# Editing a minibinder against holo-ACP synthase

The target was holo-ACP synthase from Alicyclobacillus, the enzyme that attaches phosphopantetheine to acyl carrier protein.

Target sequence, possibly one domain of the protein: MICGIGTDVVEISRIEAALRRHGDRFVHRILHPLEEGLAADFPAGRLAEFVAGRFAAKEAVAKAAGVGLGVMGLQDVAIVLGEGGLRVRFSPALEHAAFARGRWWVSISHSRTVAMAVAVREVCADNPS

Starting minibinder, 63 residues: METQKEKYLKESEALIKEIKEYDPETAKEYEEEFEEAKKNESQAPIRLLSLMVALEELEEKNQ

The two are predicted to dock like this:
């Protein structure tokens, strides 16, 4: 049973601007260490696209969970490739949060200018309304 | 009831005020961007994150 859906859209140029202004500190603030490893050797344009997609995905997860950026901790959420596509992994610091239980599904798509993500949470008891 | 965009804008404004206590020039740059973004902008979460990073940088310099 689906108990949360979230979407987010990110202009890649805004990530590019933030990277120019703050450099690697901006990347470290958004990415989980596993994701930083994946992006370690990316040229600037590919890095901006990657970070934009991961930001959009984590915002979508936050919306689906009904929480804000400060509660979830962007660095404590990894969007990883699993069986059947992208999956959400939470760091041990978040393992006891209610939103970390259940199943999470994520998809990311982008054009040259925009990254988009959708997140779906399945955990709800089968409860007729 | 506040929309998610309205919440991000309020938090951004509060962070700009905190940044102003450390570095008024940096705060003015963010204020100008913030005022322009309010008119047609829906990407408030990215701006909020940039402000958070900026404040962290200033706090570290002043420790």
């Amino acid at each position: 049973m689906i108990c949360g859906i979230g979407t987010d859209v990110v202009e890649i140029s805004r990530i590019e601007a933030a990277l120019r202004r703050h450099g690697d500190r901006f990347v470290h603030r958004i990415l989980h260490p596993l994701e930083e490893g994946l992006a370690a050797d990316f040229p600037a344009g590919r890095l901006a696209e990657f970070v934009a997609g991961r930001f959009a995905a984590k915002e979508a997860v936050a919306k689906a969970a009904g929480v804000g950026l400060g509660v979830m901790g962007l660095q404590d959420v990894a969007i990883v490739l699993g069986e059947g596509g992208l999956r959400v992994r939470f760091s041990p610091a978040l393992e006891h949060a209610a939103f970390a239980r259940g199943r999470w599904w994520v998809s990311i798509s982008h054009s040259r200018t925009v990254a988009m993500a959708v997140a779906v949470r399945e955990v709800c008891a089968d409860n007729p309304s | 009831m506040e929309t998610q965009k309205e919440k991000y804008l309020k938090e951004s404004e509060a962070l700009i005020k905190e940044i102003k206590e450390y570095d008024p020039e940096t705060a003015k740059e963010y204020e100008e961007e913030f005022e322009e973004a309010k008119k047609n902008e829906s990407q408030a979460p990215i701006r909020l994150l940039s402000l958070m990073v900026a404040l962290e940088e200033l706090e570290e310099k002043n420790q």

The target site comprised helical residues (Arg14, Ile15, Ala18, Arg21, His22, Arg25, Phe26, Arg29, Ile30, Phe55, Glu59 and Leu74), strand residues Asp8 and Val10, and loop residues Gly68, Leu69 and Gly70.

All structures and effects described here came from computation and remain plausible but untested predictions. Each candidate was made from, and compared with, the best design so far, called the baseline.

## V53L

Val53, in the binder's third helix, had no assignable partners, because the starting design could not be placed reliably on the target. Leucine here was predicted to be harmful. The candidate's placement was also uncertain, so contacts could not explain the result.

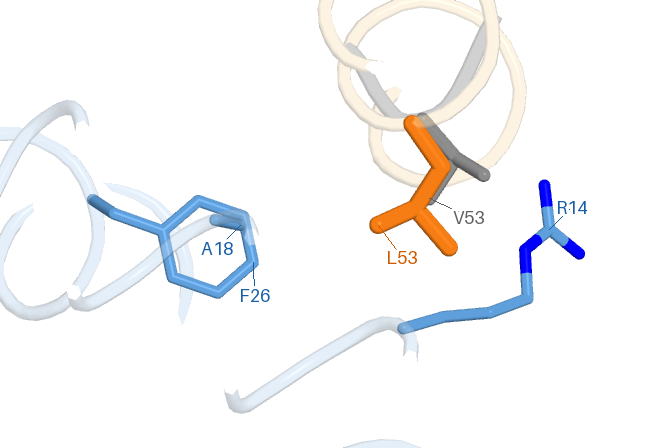
V53L near target Arg14, Ala18 and Phe26, with the old binder laid onto the new pose (old side chain gray, new orange, target residues blue). Only one of the repeated predictions is pictured each time, with dashes for its possible hydrogen bonds; the text follows the consensus of the predictions, so the two can differ.

## S50D, M52K and V53L

Ser50, Met52 and Val53, all in the third helix, likewise began without defined contacts. Editing them together was predicted to be very helpful, and this candidate became the baseline.

The binder now had a definite position. Its Asp50 formed salt bridges with target Arg14 and Arg21 and hydrogen bonds with His22. Leu53 rested against target His22, Phe26 and Arg29, while Lys52 found no lasting partner. An acid among arginines, beside a hydrophobic contact one turn away, plausibly anchored the helix, though no single edit could take the credit.

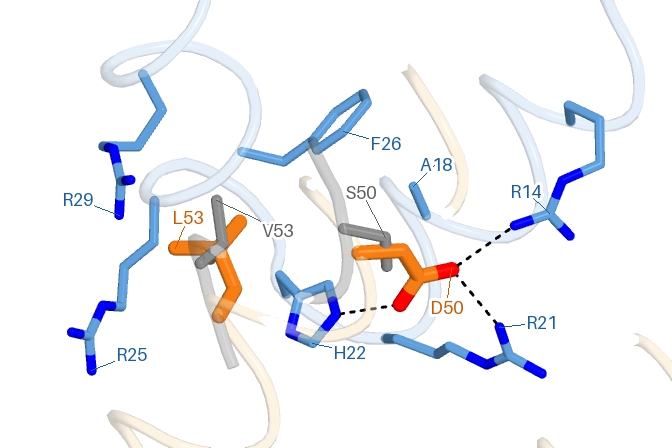
V53L and S50D with target Arg14, Arg21, His22, Phe26 and Arg29.

## R47L, D50L and E60Q

In the third helix, Arg47 sat near the target's similarly charged Arg14, Asp50 held target Arg14, Arg21 and His22, and Glu60 paired with target Arg25. The combination was predicted to be harmless but no improvement, so the baseline stayed.

Leu47 grazed target Arg14, Leu50 lay against Ala18 and Phe26, and Gln60 hydrogen-bonded to Arg25. Binder Tyr8 and Gln43 also gained hydrogen bonds. Reduced repulsion and the new contacts may have offset the lost salt bridges.

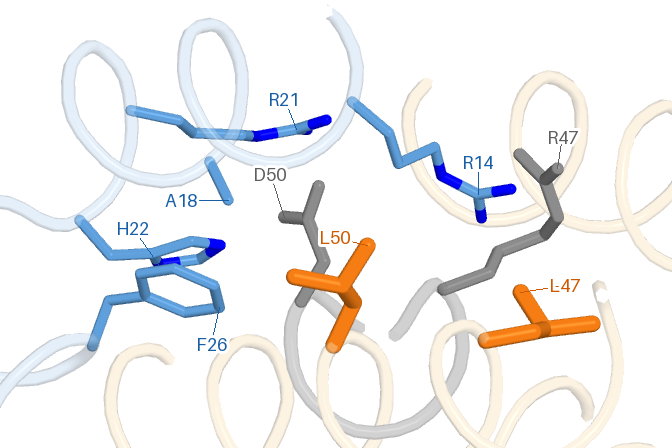
D50L and R47L with target Arg14, Ala18, Arg21, His22 and Phe26.

## D50T

Binder Asp50, the partner of target Arg14, Arg21 and His22, was next replaced alone. Threonine was predicted to be very harmful. It touched target His22 and Phe26 but made no salt bridges, and binder Gln43 lost its hold on target Val9, Val10 and Glu11. Unlike the previous candidate, this one removed the acid while keeping Arg47, probably leaving the loss uncompensated.

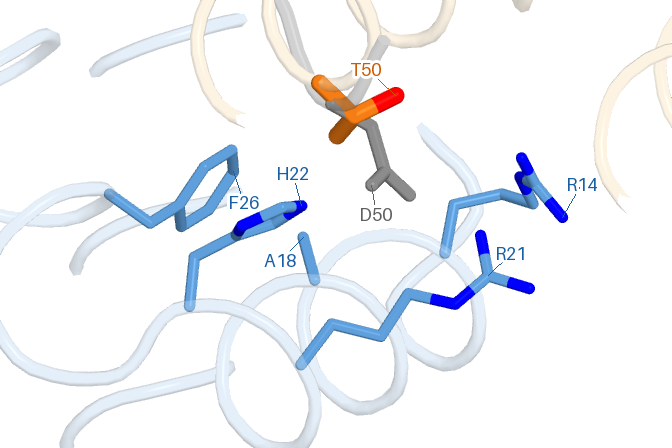
D50T with target Arg14, Arg21, His22 and Phe26.

## Q4L

Gln4, in the binder's first helix, had no consistent contact with the target. The prediction for leucine was neutral, and the edit was not kept. Leu4 found no partner either, and binder Gln43 stopped packing against target Val10 and Arg14 at no apparent cost.

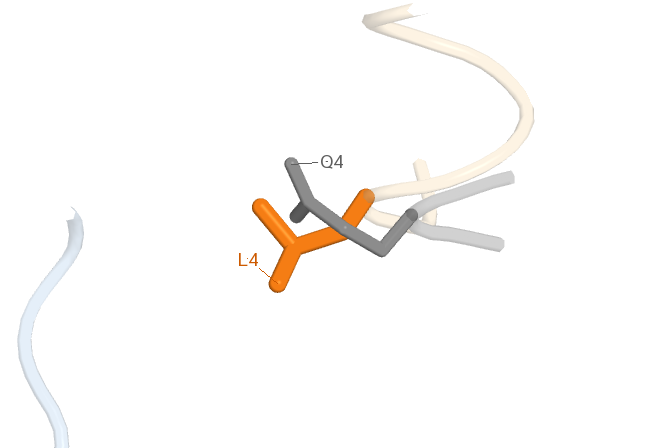
Q4L, with no target residue close enough to draw.

## Y30D, I46V and L53H

Tyr30, in the binder's second helix, leaned on target Arg21. In the third, Ile46 touched target Val10, Ile15 and Phe55, and Leu53 touched His22, Phe26 and Arg29. These edits were predicted to be very harmful, and the binder could no longer be placed reliably. Shrinking one hydrophobic side chain and making another polar may have undermined the interface, but the individual effects were not separated.

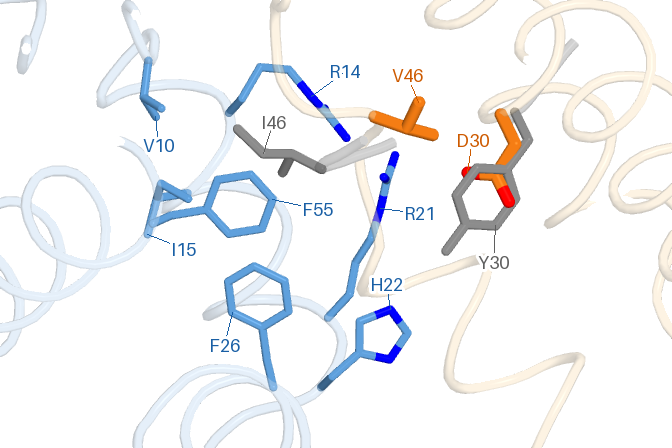
I46V and Y30D laid onto the earlier design's pose, with target Val10, Ile15, Arg21 and Phe55.

## Q43L

Gln43, early in the third helix, hydrogen-bonded to the backbone of target Val9 and Glu11 and lay against Val10, Glu11 and Arg14. Leucine was predicted to be helpful and entered the baseline.

Leu43 itself made no persistent contact. However, binder Pro45 now met target Glu59, and Ile46 exchanged target Val10 for Phe26. The benefit may have been indirect, with the helix settling differently once released from the strand.

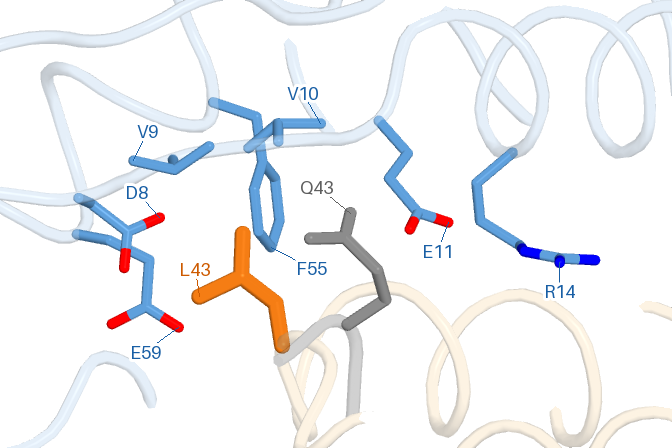
Q43L with target Val9, Val10, Glu11, Arg14 and Glu59.

## R47T

Binder Arg47 pressed against target Arg14, bringing positive charges together. Its replacement was predicted to be helpful and was carried forward. Thr47 only brushed that arginine, so relief of repulsion was the likely reason. Elsewhere, binder Gln4 reached target Gly68, Tyr8 bonded to the backbone of target Leu69, and Asp50 traded a backbone hydrogen bond with target His22 for packing against Arg21.

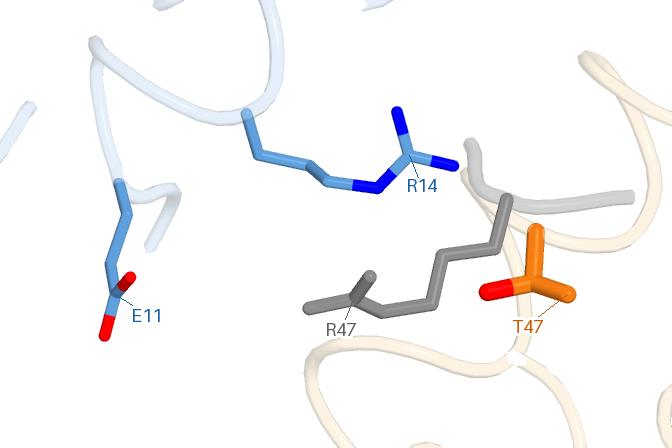
R47T with target Glu11 and Arg14.

## Q4L and P45L

Binder Gln4 now touched target Gly68, while Pro45, in the third helix, touched target Phe55 and Glu59. Predicted to be helpful, the pair joined the baseline.

Leu4 stayed on target Gly68, and Leu45 nestled against Phe55 and Leu69. Binder Ser42 and Thr47 gained hydrogen bonds to target Asp8 and Arg14, respectively, although binder Glu41 approached the like-charged Glu59, and Tyr8's bond and some packing on target Phe26 disappeared. Leucine at 45 plausibly suited its hydrophobic neighbours, but Q4L had been neutral only in an earlier baseline, so either edit could have contributed.

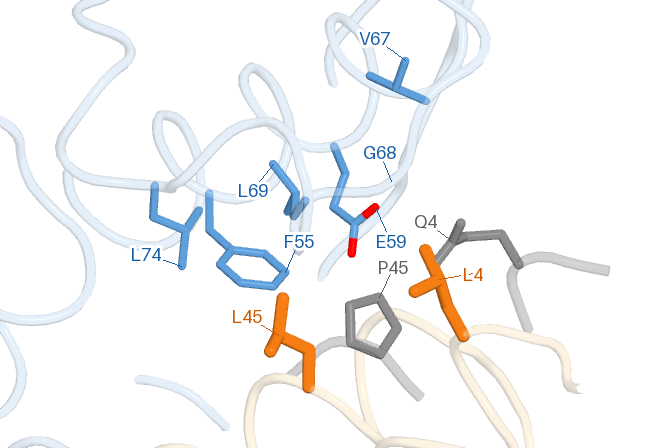
P45L and Q4L with target Phe55, Glu59, Gly68 and Leu69.

## E33D and E56D

Glu33, in the second helix, formed salt bridges with target Arg14 and Arg21, as did Glu56, in the third, with Arg29. Shortening both acids was predicted to be harmless, leaving the baseline unchanged. Asp33 kept its bridges, whereas Asp56 lost contact and binder Lys52 came near target Arg29. A new hydrogen bond from binder Tyr30 to target His22 may have compensated.

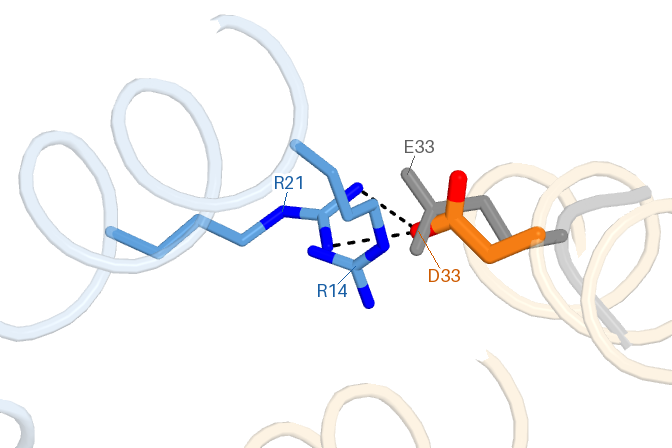
E33D with target Arg14 and Arg21.

## L45P and D50S

Binder Leu45 lay against target Phe55 and Leu69, and Asp50 engaged target Arg14, Arg21 and His22. This pair of edits was predicted to be severely harmful. Pro45 returned to target Phe55 and Glu59, while Ser50 scarcely reached Ala18 and His22. Losing salt bridges and loop contacts together probably outweighed new hydrogen bonds from binder Tyr30.

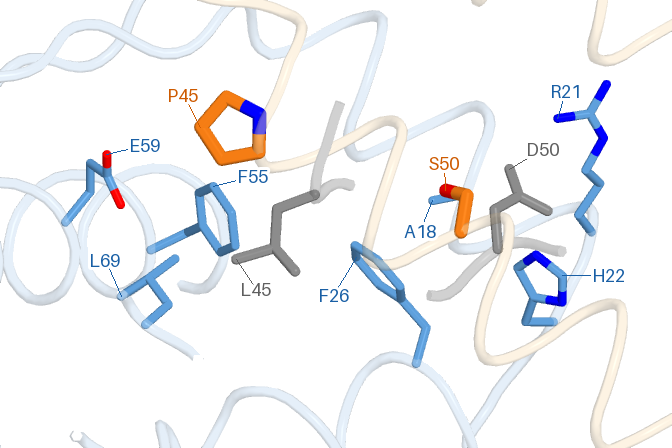
L45P and D50S with target Ala18, Arg21, His22, Phe55, Glu59 and Leu69.

## Y30A and E33M

Binder Tyr30 rested on target Arg21, and Glu33 bridged target Arg14 and Arg21. The predicted effect of changing both was negligible, and neither edit was kept. Ala30 lost contact, but Met33 packed along the target's Arg21, perhaps replacing the tyrosine's nonpolar contribution.

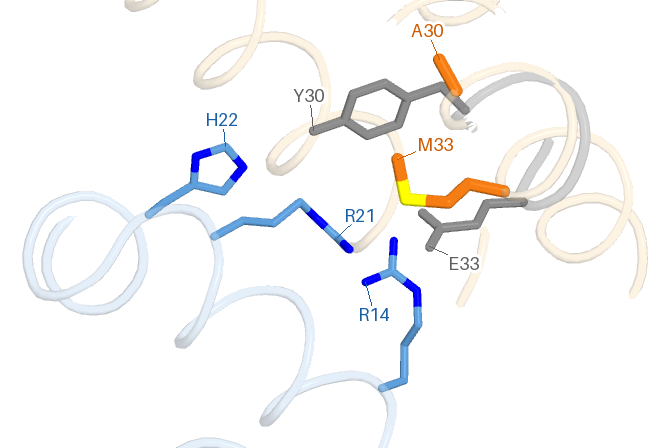
E33M and Y30A with target Arg14, Arg21 and His22.

## Y8F and E60Y

Tyr8, in the first helix, skimmed target Leu69 and Gly70, while binder Glu60 paired with target Arg25. The edits were predicted to be harmless, without improving on the baseline. Neither new ring held a contact, suggesting that these peripheral positions contributed little.

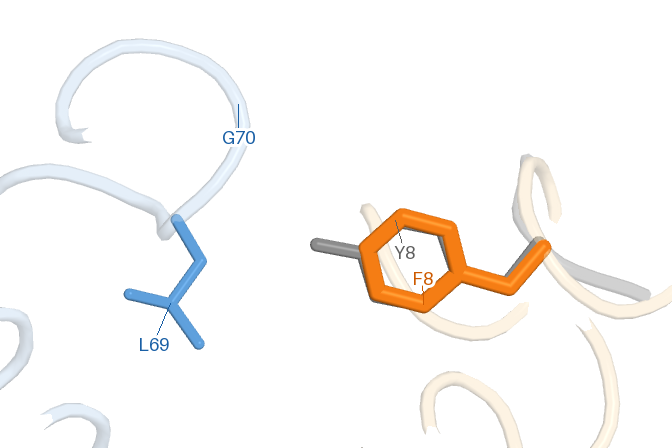
Y8F with target Leu69 and Gly70.

## Y30V

Here binder Tyr30, lying against target Arg21, was changed alone. Valine was predicted to be harmful. It made no sustained contact, although binder Asp50 gained packing against that arginine. The lost ring contact may have mattered more without a methionine at 33 to substitute for it.

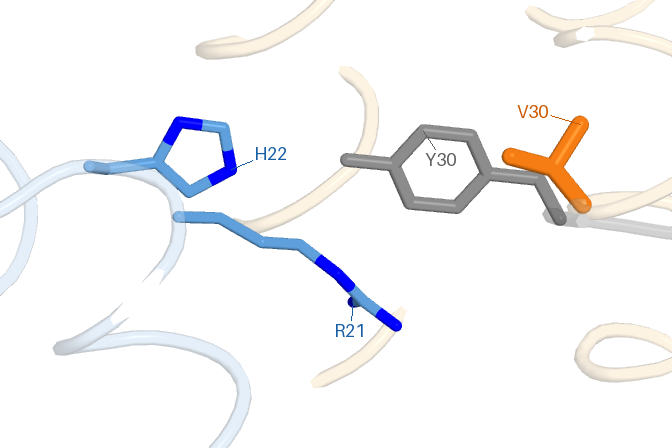
Y30V with target Arg21 and His22.

## E41K, L49F and L53D

Along the third helix, Glu41 sat near target Glu59, Leu49 lightly touched target Phe26, Ile30 and Leu74, and Leu53 covered target His22, Arg25, Phe26 and Arg29. Together, the replacements were predicted to be very harmful.

Lys41 hardly reached target Glu59, Phe49 met Phe26 and Arg29, and Asp53 touched His22 and formed a salt bridge with Arg25. Putting a charge where leucine had covered an aromatic ring was a plausible cause, though the other edits could not be excluded.

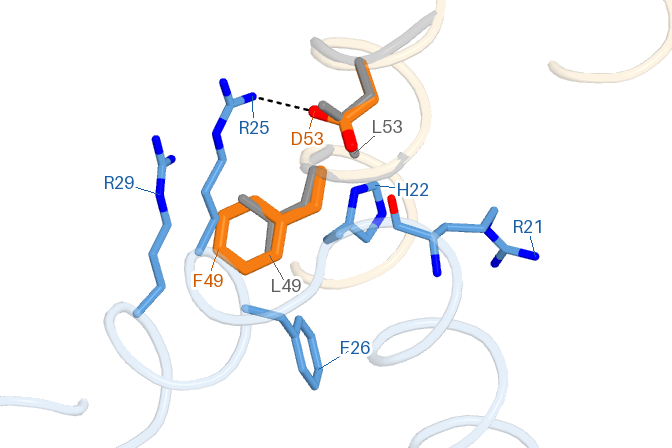
L53D and L49F with target His22, Arg25, Phe26 and Arg29, the old binder laid onto the new pose.

## Y30E and E33Q

Binder Tyr30 and Glu33 shared target Arg21, with Glu33 also bridging to Arg14. A strongly harmful effect was predicted for these edits. Glu30 paired with target Arg21, but Gln33 had no partner, binder Thr47 lost its bond to target Arg14, and Lys52 approached target Arg29. Weaker engagement of Arg14 may have contributed, although the tolerated Met33 candidate suggested that losing Glu33's bridges was not the whole explanation.

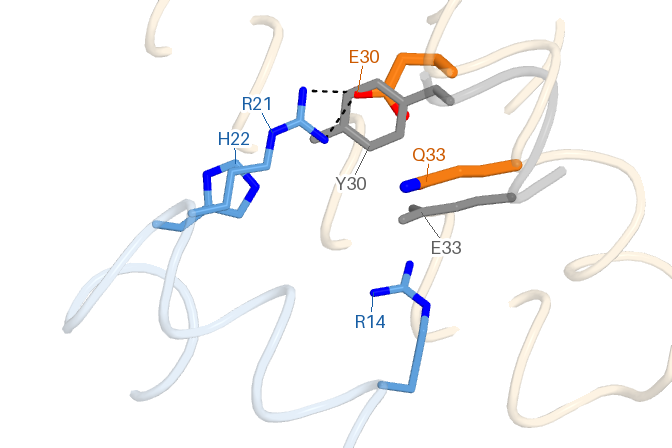
Y30E and E33Q with target Arg14, Arg21 and His22.

## Y30D

Aspartate replaced the binder's Tyr30 ring, which had rested on target Arg21. This was predicted to be harmless, with no gain to carry forward. Asp30 formed a salt bridge with that arginine while binder Glu33 lost its own. Unlike valine, aspartate kept position 30 engaged, but it apparently moved a bridge rather than adding one.

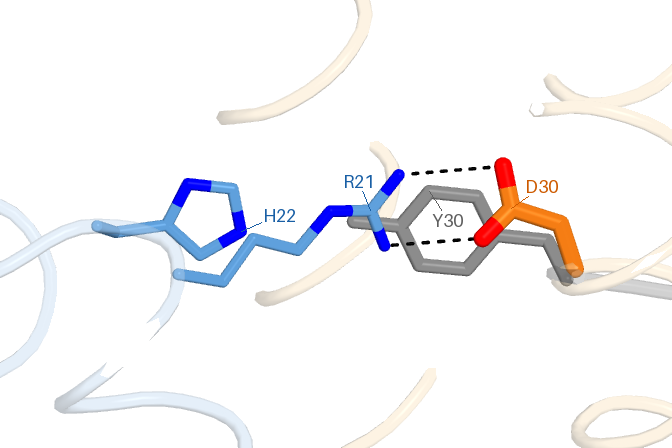
Y30D with target Arg21 and His22.

## The resulting design

The best design was the baseline established by Q4L and P45L, which also carried Q43L, R47T, S50D, M52K and V53L. It was predicted to be far better than the start, with a confidently modelled interface.

Final sequence: METLKEKYLKESEALIKEIKEYDPETAKEYEEEFEEAKKNESLALITLLDLKLALEELEEKNQ

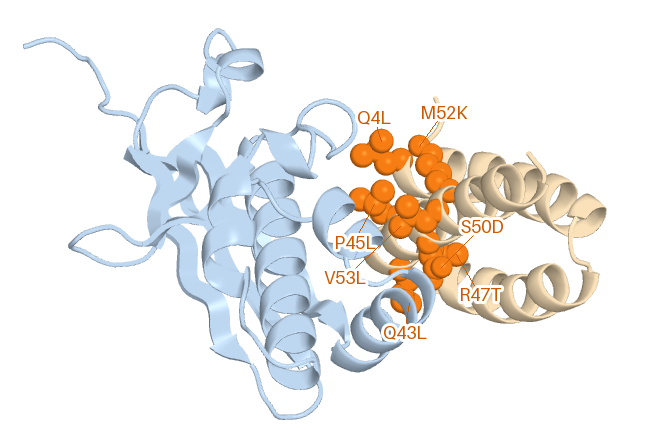
The final complex, with the target pale blue, the binder pale orange and side chains that differ from the start as orange spheres.

## What this target wants from a binder

The predictions favored a third helix combining acids for the target's arginines with hydrophobic side chains for its nonpolar patches. At the centre, binder Asp50 engaged target Arg14, Arg21 and His22, and Leu53 covered target Phe26 and its neighbours. Binder Leu45 and Ile46 shared target Phe55. Leucine was preferred to glutamine at 43, where it finally rested on target Arg14, and threonine to arginine at 47.

Around this centre, binder Glu56, Glu57 and Glu60 paired with target Arg29 or Arg25, though 56 and 60 tolerated change and 57 went untested. The second helix fared best with tyrosine or aspartate at 30 beside an acid at 33, or with alanine and methionine together.

The predictions argued against a positive charge at binder position 47, valine at 30, the Glu30 and Gln33 pairing, and small uncharged polar residues at 50. Polar replacements for Leu53 and a return to proline at 45 also looked unfavorable, although these, like serine at 50, were judged only alongside other edits.